The binder covered a patch of strands, loops and helical residues on an ATP-NAD kinase from Halobacteriales, a surface where acidic side chains lay among nonpolar ones.

Target sequence: MAGEAVVTVVGERADAAADAVAAAGGVPLDGEDAVRRASSSEADLAVAAGAGADLNAAVADATAGRFREAIRPVLAVSVDGDPPVRAAFDVTLVTTEPARISEYALRTPDRRVAAFRADGVVVATPAGSREYANDAGGPILDPSTGVVVATPIAPFVTDADDWVLPERDLTLSVERNEGDVSLIVDGRDEGRVPHHAAIDVSRTGDLRLAVVDDSREVYRTRRPP

Starting binder, 84 residues: SADEYISRIKRRRRPSGRGSEDYRRERAAYKVRFKIHIRFRQFQRRVDADPENGEAFYDELVREVERLIRENGLEDEFDIEFAD

Backbone model:
């Protein structure tokens, strides 16, 4: 581990952070790759790459052990009881062609939460809430809340809701589809889902991130100008 | 109606699949795919609200979708083709 630190890079400047890690002699690790190693007891070093961060200083702090630990949930995603795939960011059901409407349902063990018509739905962790779910109009989630958000993609209605739900025991299903629907997990296309397939989403573990001092990331605590 | 404009959309070919950098291309394609879905829905709403300007809205949709695909180097990932 010494001299070849594996550093998970996340955030809007993740590509620049990866370059900084490599230049410092470390091994940059994409958050998805870290999720695949979620059983590791080693802390993944993370650089919280805000717009104003000095990335070289942050990498040095992380490798020197000058960091706080943050926990991010990892989700298990299972189609009809098949072996699960892991997600750190998001799980998406979406029609393969735009403007093809399907009906999606969200359920918890004790109730049917919602059903709606849309091109799709994305379920995002707090880490993922800043990504594709936000592009679809969903809120940003604080990591400490223990929730996920379900956000419709191109909903039929103009005032569609987002649903904030516990990060455990959620089921998505396609109730009616007028075309093929794809399952996408952390941006990877996992293929078409069967008609009426049940997509179970639950918390399976944690991604342990080493967060360096962000005193230079004041921009992350206020709205952009 | 928006349906008559949607009928002009043709499939050109299926996406080619994966290369050695498929992970990054998949993420880029996924983001662009989201934006395309949103743009098509917006287009449908605009035509429904103002059918007299449907051709202008369609031309804008075509330009925007083609720009999104081209700017990201994703021509091989999408099988959408616009007629006319």
């Amino acid at each position: 581990m010494a001299g070849e630190a594996v550093v998970t890079v996340v955030g809007e400047r993740a590509d620049a952070a990866a370059d900084a890690v490599a230049a410092a002699g470390g091994v940059p690790l994409d958050g998805e790759d870290a999720v695949r190693r979620a059983s590791s007891s080693e802390a993944d070093l993370a650089v919280a790459a805000g717009a104003g961060a000095d990335l070289n200083a942050a990498v040095a702090d992380a490798t020197a052990g000058r960091f706080r630990e943050a926990i991010r949930p990892v989700l298990a995603v299972s189609v009809d009881g098949d072996p699960p795939v892991r997600a750190a960011f998001d799980v998406t059901l979406v029609t393969t062609e735009p403007a093809r409407i399907s009906e999606y349902a969200l359920r918890t063990p004790d109730r049917r939460v919602a059903a709606f018509r849309a091109d799709g739905v994305v379920v995002a962790t707090p880490a993922g809430s800043r990504e594709y779910a936000n592009d679809a109009g969903g809120p940003i989630l604080d990591p400490s809340t223990g929730v996920v958000v379900a956000t419709p993609i191109a909903p039929f209605v103009t005032d569609a809701d987002d649903w904030v739900l516990p990060e455990r025991d959620l089921t998505l299903s396609v109730e009616r589809n007028e075309g093929d629907v794809s399952l996408i997990v952390d941006g990877r296309d996992e293929g078409r889902v069967p008609h009426h397939a049940a997509i179970d989403v639950s918390r399976t573990g944690d991604l342990r991130l080493a967060v360096v001092d962000d005193s230079r990331e004041v921009y992350r605590t206020r709205r952009p100008p | 109606s928006a349906d008559e404009y949607i009928s002009r959309i043709k499939r050109r070919r299926r996406p080619s699949g994966r290369g050695s950098e498929d992970y990054r291309r998949e993420r880029a394609a996924y983001k662009v795919r989201f934006k395309i879905h949103i743009r098509f829905r917006q287009f449908q709403r605009r035509v429904d609200a103002d059918p007299e300007n449907g051709e202008a809205f369609y031309d804008e949709l075509v330009r925007e979708v083609e720009r999104l695909i081209r700017e990201n180097g994703l021509e091989d990932e999408f099988d959408i083709e616009f007629a006319d």

All structures and outcomes were computed, and none was confirmed by experiment. Each mutant was made from the best design so far, called the baseline.

The first replacement was Phe40 to Asp, in the binder's second helix, where the ring had rested on target Pro98 and Ala99. Predicted affinity fell far below the baseline. The mutant could not be placed reliably, probably because a small, charged side chain suited this nonpolar loop poorly.

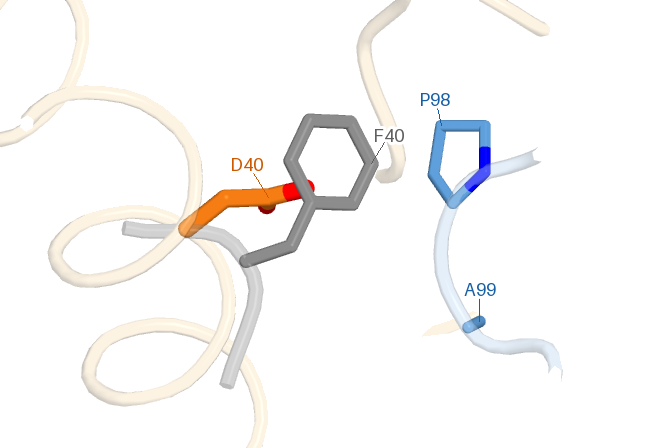
Phe40 to Asp, with the old side chain gray, the new one orange, and target Pro98 and Ala99 blue. Only one of the repeated predictions is pictured each time, with dashes for its possible hydrogen bonds; the description keeps to bonds found in a majority of the models.

Tyr30 to Leu, in the same helix, removed a ring that had hydrogen-bonded to target Thr92 and touched Tyr132, Ile184 and Gly187. The mutant was expected to grip more loosely than the baseline. Its position was uncertain, and leucine may have fitted the space less well.

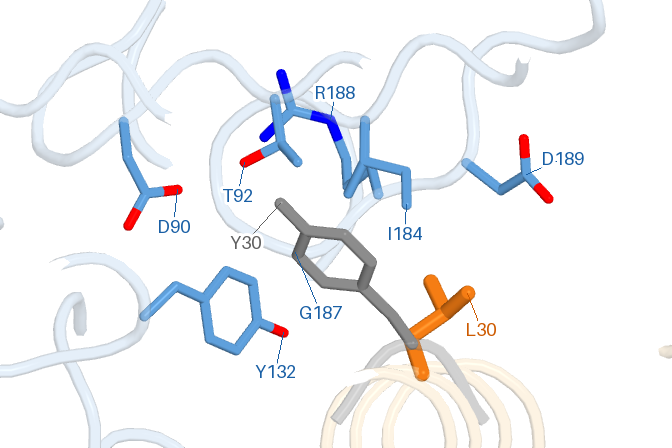
Tyr30 to Leu, near target Thr92, Tyr132, Ile184 and Gly187.

Phe34 to Ile changed the residue a turn along, which had lain against target Thr92, Val122, Tyr132 and Ile153. Modelling suggested greatly enhanced recognition, and this became the baseline. Isoleucine kept Tyr132 and Ile153 and met target Asp135 and Ala136, while binder Glu26 and Arg27 gained contacts. The smaller side chain perhaps let the helix settle better.

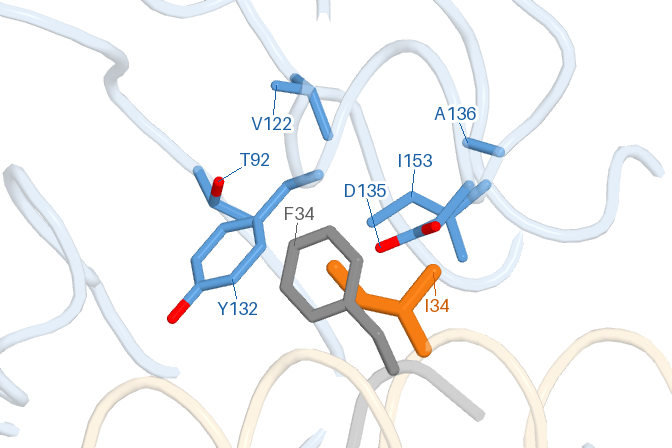
Phe34 to Ile, among target Thr92, Val122, Tyr132, Asp135, Ala136 and Ile153.

Arg11 to Val altered the binder's first strand, where arginine had leaned on target Pro98. Computed affinity declined steeply from the baseline. No dependable complex emerged, so the arginine's reach or charge may have mattered in this setting.

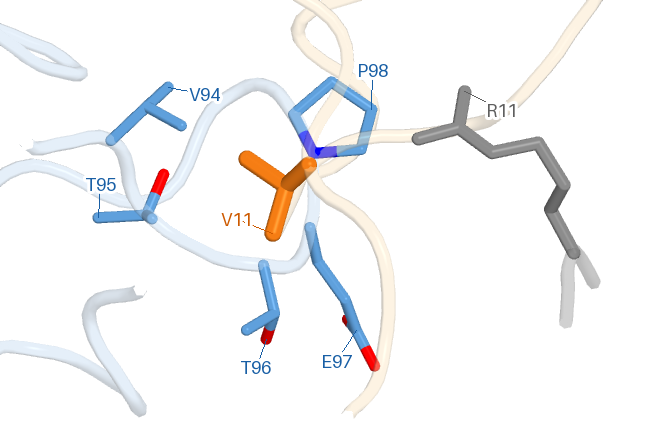
Arg11 to Val, overlaid on the earlier pose beside target Val94 through Pro98.

Arg45 to Ser shortened a second-helix side chain that had hydrogen-bonded to the backbone of target Pro155, Phe156 and Val157 and touched Thr158. With this replacement, the predicted grip was far looser than the baseline's. Serine held no lasting contact, presumably being too short to reach the loop.

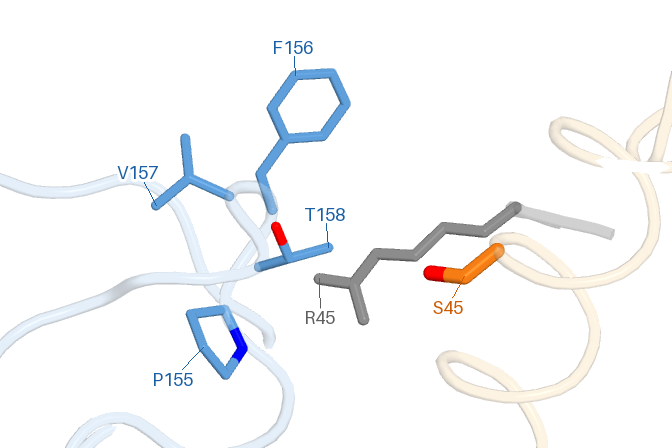
Arg45 to Ser, beside target Pro155 through Thr158.

Lys35 to Thr changed a second-helix residue that had only grazed target Asp135. The model suggested much poorer recognition than for the baseline and gave no reliable placement. So faint a contact did not explain the loss, though threonine's branching near the backbone may have unsettled the helix.

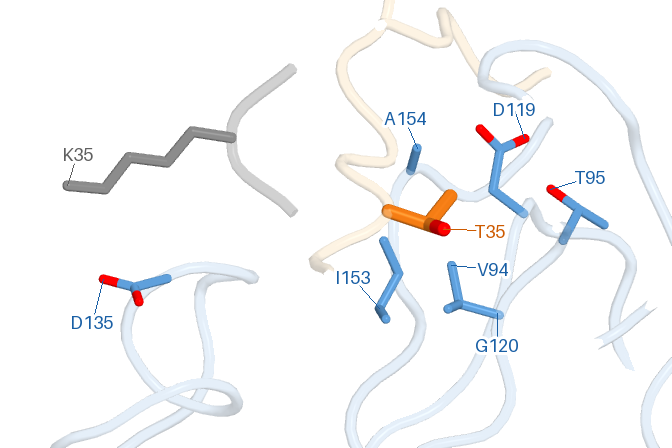
Lys35 to Thr, overlaid on the earlier pose with target residues including Asp119, Asp135 and Ile153.

Arg33 to Pro, also in that helix, replaced a residue that had brushed target Thr95 and Thr96. Predicted affinity dropped far below the baseline. The binding arrangement was unresolved, plausibly because proline lacks the backbone amide hydrogen that a helix relies on.

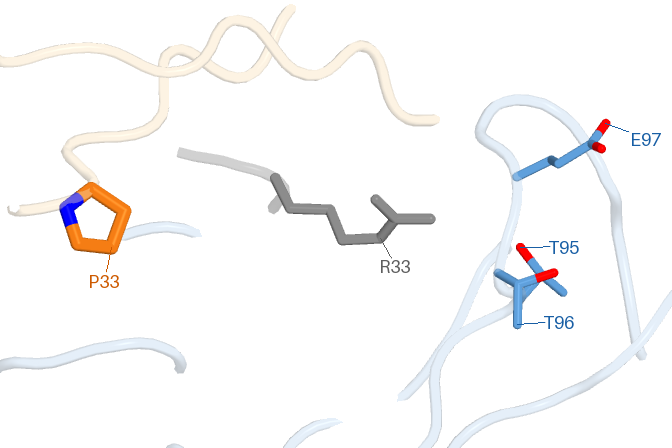
Arg33 to Pro, overlaid on the earlier pose near target Thr95, Thr96 and Glu97.

Arg45 to Trp put a large ring where arginine had bonded to the target backbone from Pro155 to Val157. The binder was then expected to hold far more loosely than the baseline. Tryptophan touched target Thr158 but made none of those bonds, and binder Tyr23 and Lys31 lost contacts too. Bulk apparently could not replace arginine's hydrogen bonding.

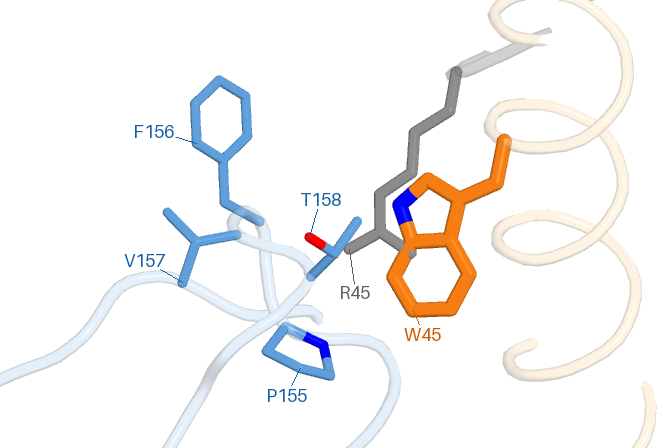
Arg45 to Trp, beside target Pro155 through Thr158.

Arg45 to Phe offered the same target loop a wholly nonpolar ring. Modelled recognition was severely hindered relative to the baseline. There was no trustworthy placement, consistent with a need for long-reaching hydrogen-bond donors here.

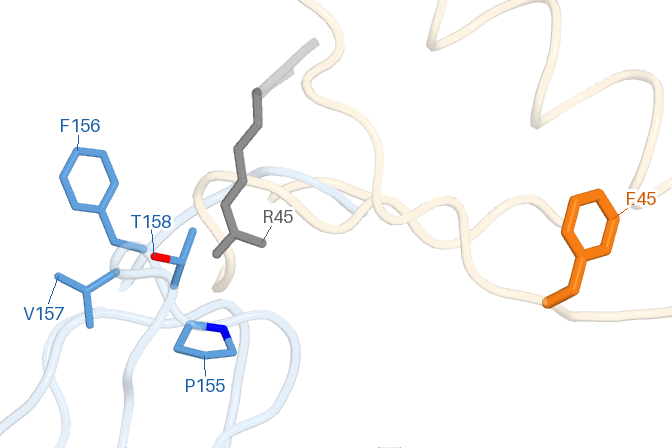
Arg45 to Phe, overlaid on the earlier pose beside target Pro155 through Thr158.

Tyr23 to Phe took the hydroxyl from a second-helix residue that had touched target Asp186 and Arg188 and hydrogen-bonded to the Asp186 backbone. Computed affinity declined from the baseline. The ring kept only Arg188, and binder Glu26 lost its hold on target Arg188 and Asp189, suggesting that the hydroxyl steadied this end of the helix.

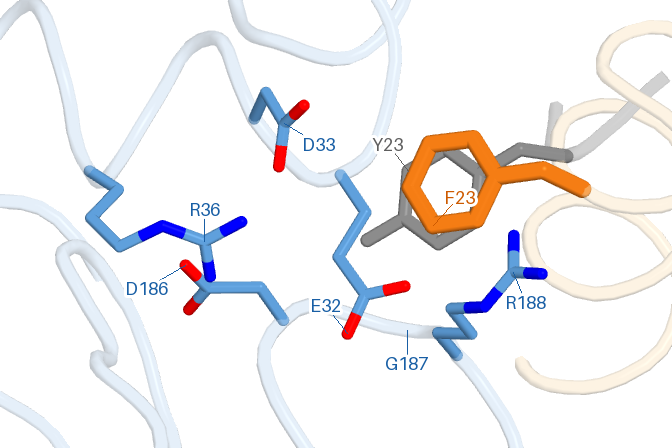
Tyr23 to Phe, with target residues including Arg36, Asp186 and Arg188.

Arg33 to Phe introduced a ring where arginine had skimmed target Thr95 and Thr96. The mutant was predicted to grip more tightly and became the baseline. Phenylalanine lay against target Thr96 and Pro98, while binder Ile9 reached Pro98 and binder Lys10 formed a salt bridge with target Glu97. A flat, nonpolar face probably suited the proline ring.

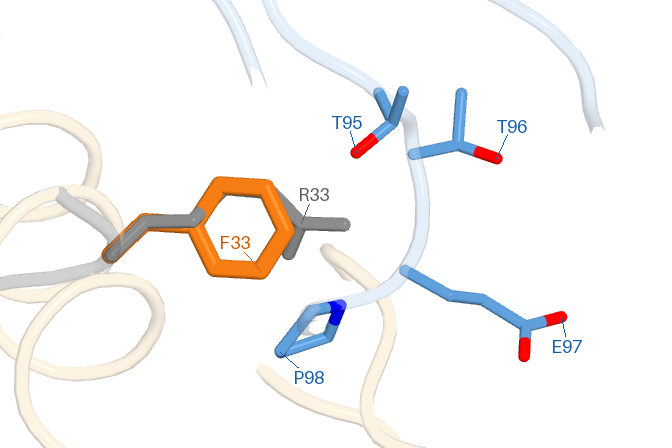
Arg33 to Phe, beside target Thr95 through Pro98.

Glu26 to Phe removed a second-helix acid that had touched target Arg188 and hydrogen-bonded to the Asp189 backbone, despite that residue's like charge. The model suggested poorer recognition than for the baseline. The ring only grazed target Tyr132 and Gly187, so the lost contacts seemingly outweighed any relief from repulsion.

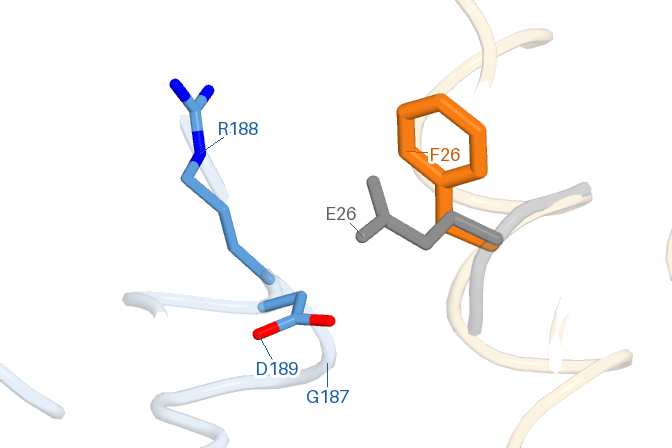
Glu26 to Phe, near target Gly187, Arg188 and Asp189.

Arg11 to Val was tried on the baseline carrying Phe33, in which the arginine scarcely met target Thr96. Predicted affinity improved, and the replacement was kept. Valine sat against target Pro98, binder Ile6 and Arg12 met target Ala99 and Glu97, and binder Ile9 and Lys10 lost their contacts. Only position 33 distinguished this mutant from the earlier valine mutant, so Phe33 may have positioned the strand where a short, nonpolar side chain fitted.

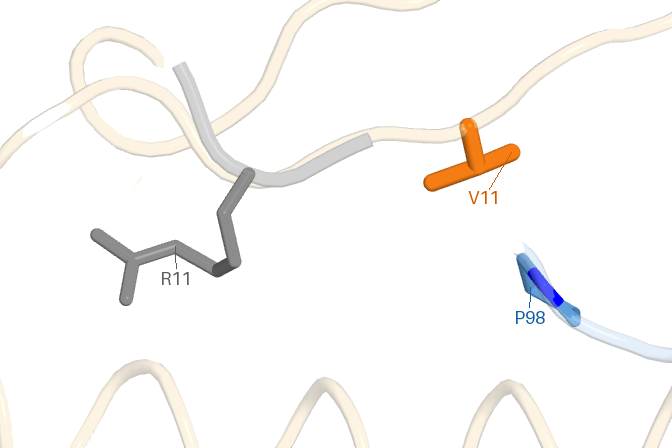
Arg11 to Val near target Pro98, with the old binder overlaid on the new pose.

Lys35 to Tyr replaced the lysine that still lightly touched target Asp135. The expected grip was about as tight as the baseline's, and lysine stayed. Tyrosine lay against Asp135 and hydrogen-bonded to it, but binder Arg27 lost its bonds to target Asp90 and Asp186, possibly cancelling the gain.

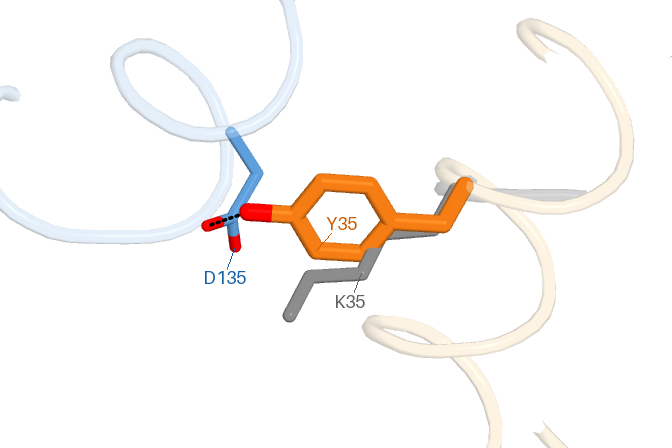
Lys35 to Tyr, beside target Asp135.

Phe33 to His exchanged the ring resting on target Thr96 and Pro98 for a smaller, more polar one. Modelling indicated far weaker recognition than for the baseline. No convincing complex formed, which suggested that this site favored a nonpolar surface and that a ring alone was not enough.

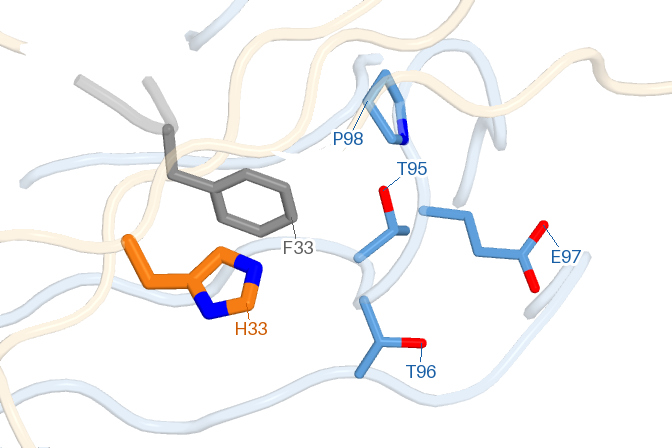
Phe33 to His, overlaid on the earlier pose beside target Thr95 through Pro98.

Tyr30 to Ile replaced a residue that by then touched target Tyr132, Ile184 and Asp189 and hydrogen-bonded to Asp189. Predicted affinity hardly departed from the baseline, and tyrosine stayed. Isoleucine met target Tyr132, Ile184 and Gly187, while binder Arg13 gained a salt bridge and Arg24 and Arg27 lost theirs. Nonpolar contact apparently sufficed here, and leucine's poorer result could have reflected either its shape or the earlier baseline.

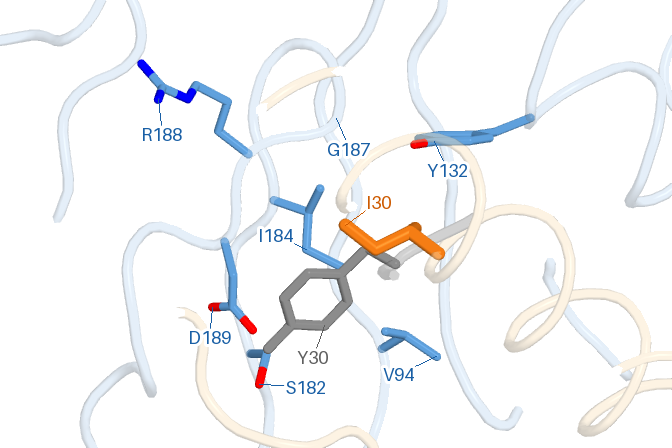
Tyr30 to Ile, with target residues including Tyr132, Ile184, Gly187 and Asp189.

The best design carried Phe34 to Ile, Arg33 to Phe and Arg11 to Val. It was predicted to bind far better than the start, with a confidently modelled interface.

Final sequence: SADEYISRIKVRRRPSGRGSEDYRRERAAYKVFIKIHIRFRQFQRRVDADPENGEAFYDELVREVERLIRENGLEDEFDIEFAD

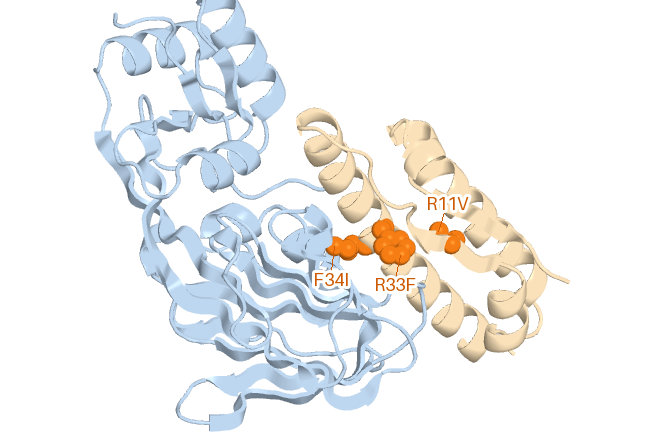
The final complex, with the target pale blue, the binder pale orange, and the replaced side chains Val11, Phe33 and Ile34 as orange spheres.

For this target, the predictions favored a helix that covered the target's Pro98 loop with nonpolar side chains: binder Phe33 and Phe40, joined from the strand by Val11, which helped only with Phe33 present. They preferred compact isoleucine to phenylalanine at binder position 34, against target Tyr132 and Ile153. Toward the ends of the helix they favored side chains that hydrogen-bonded to the target backbone, namely Tyr23, Glu26 and especially Arg45. Binder His37 and Arg41 engaged target Asp119 but were never varied.

Position 30 accepted tyrosine or isoleucine, and position 35 lysine or tyrosine. The predictions argued against an acid at 40, proline or histidine at 33, threonine at 35 and leucine at 30, and against giving up the backbone hydrogen bonds at 23, 26 or 45 for a nonpolar ring.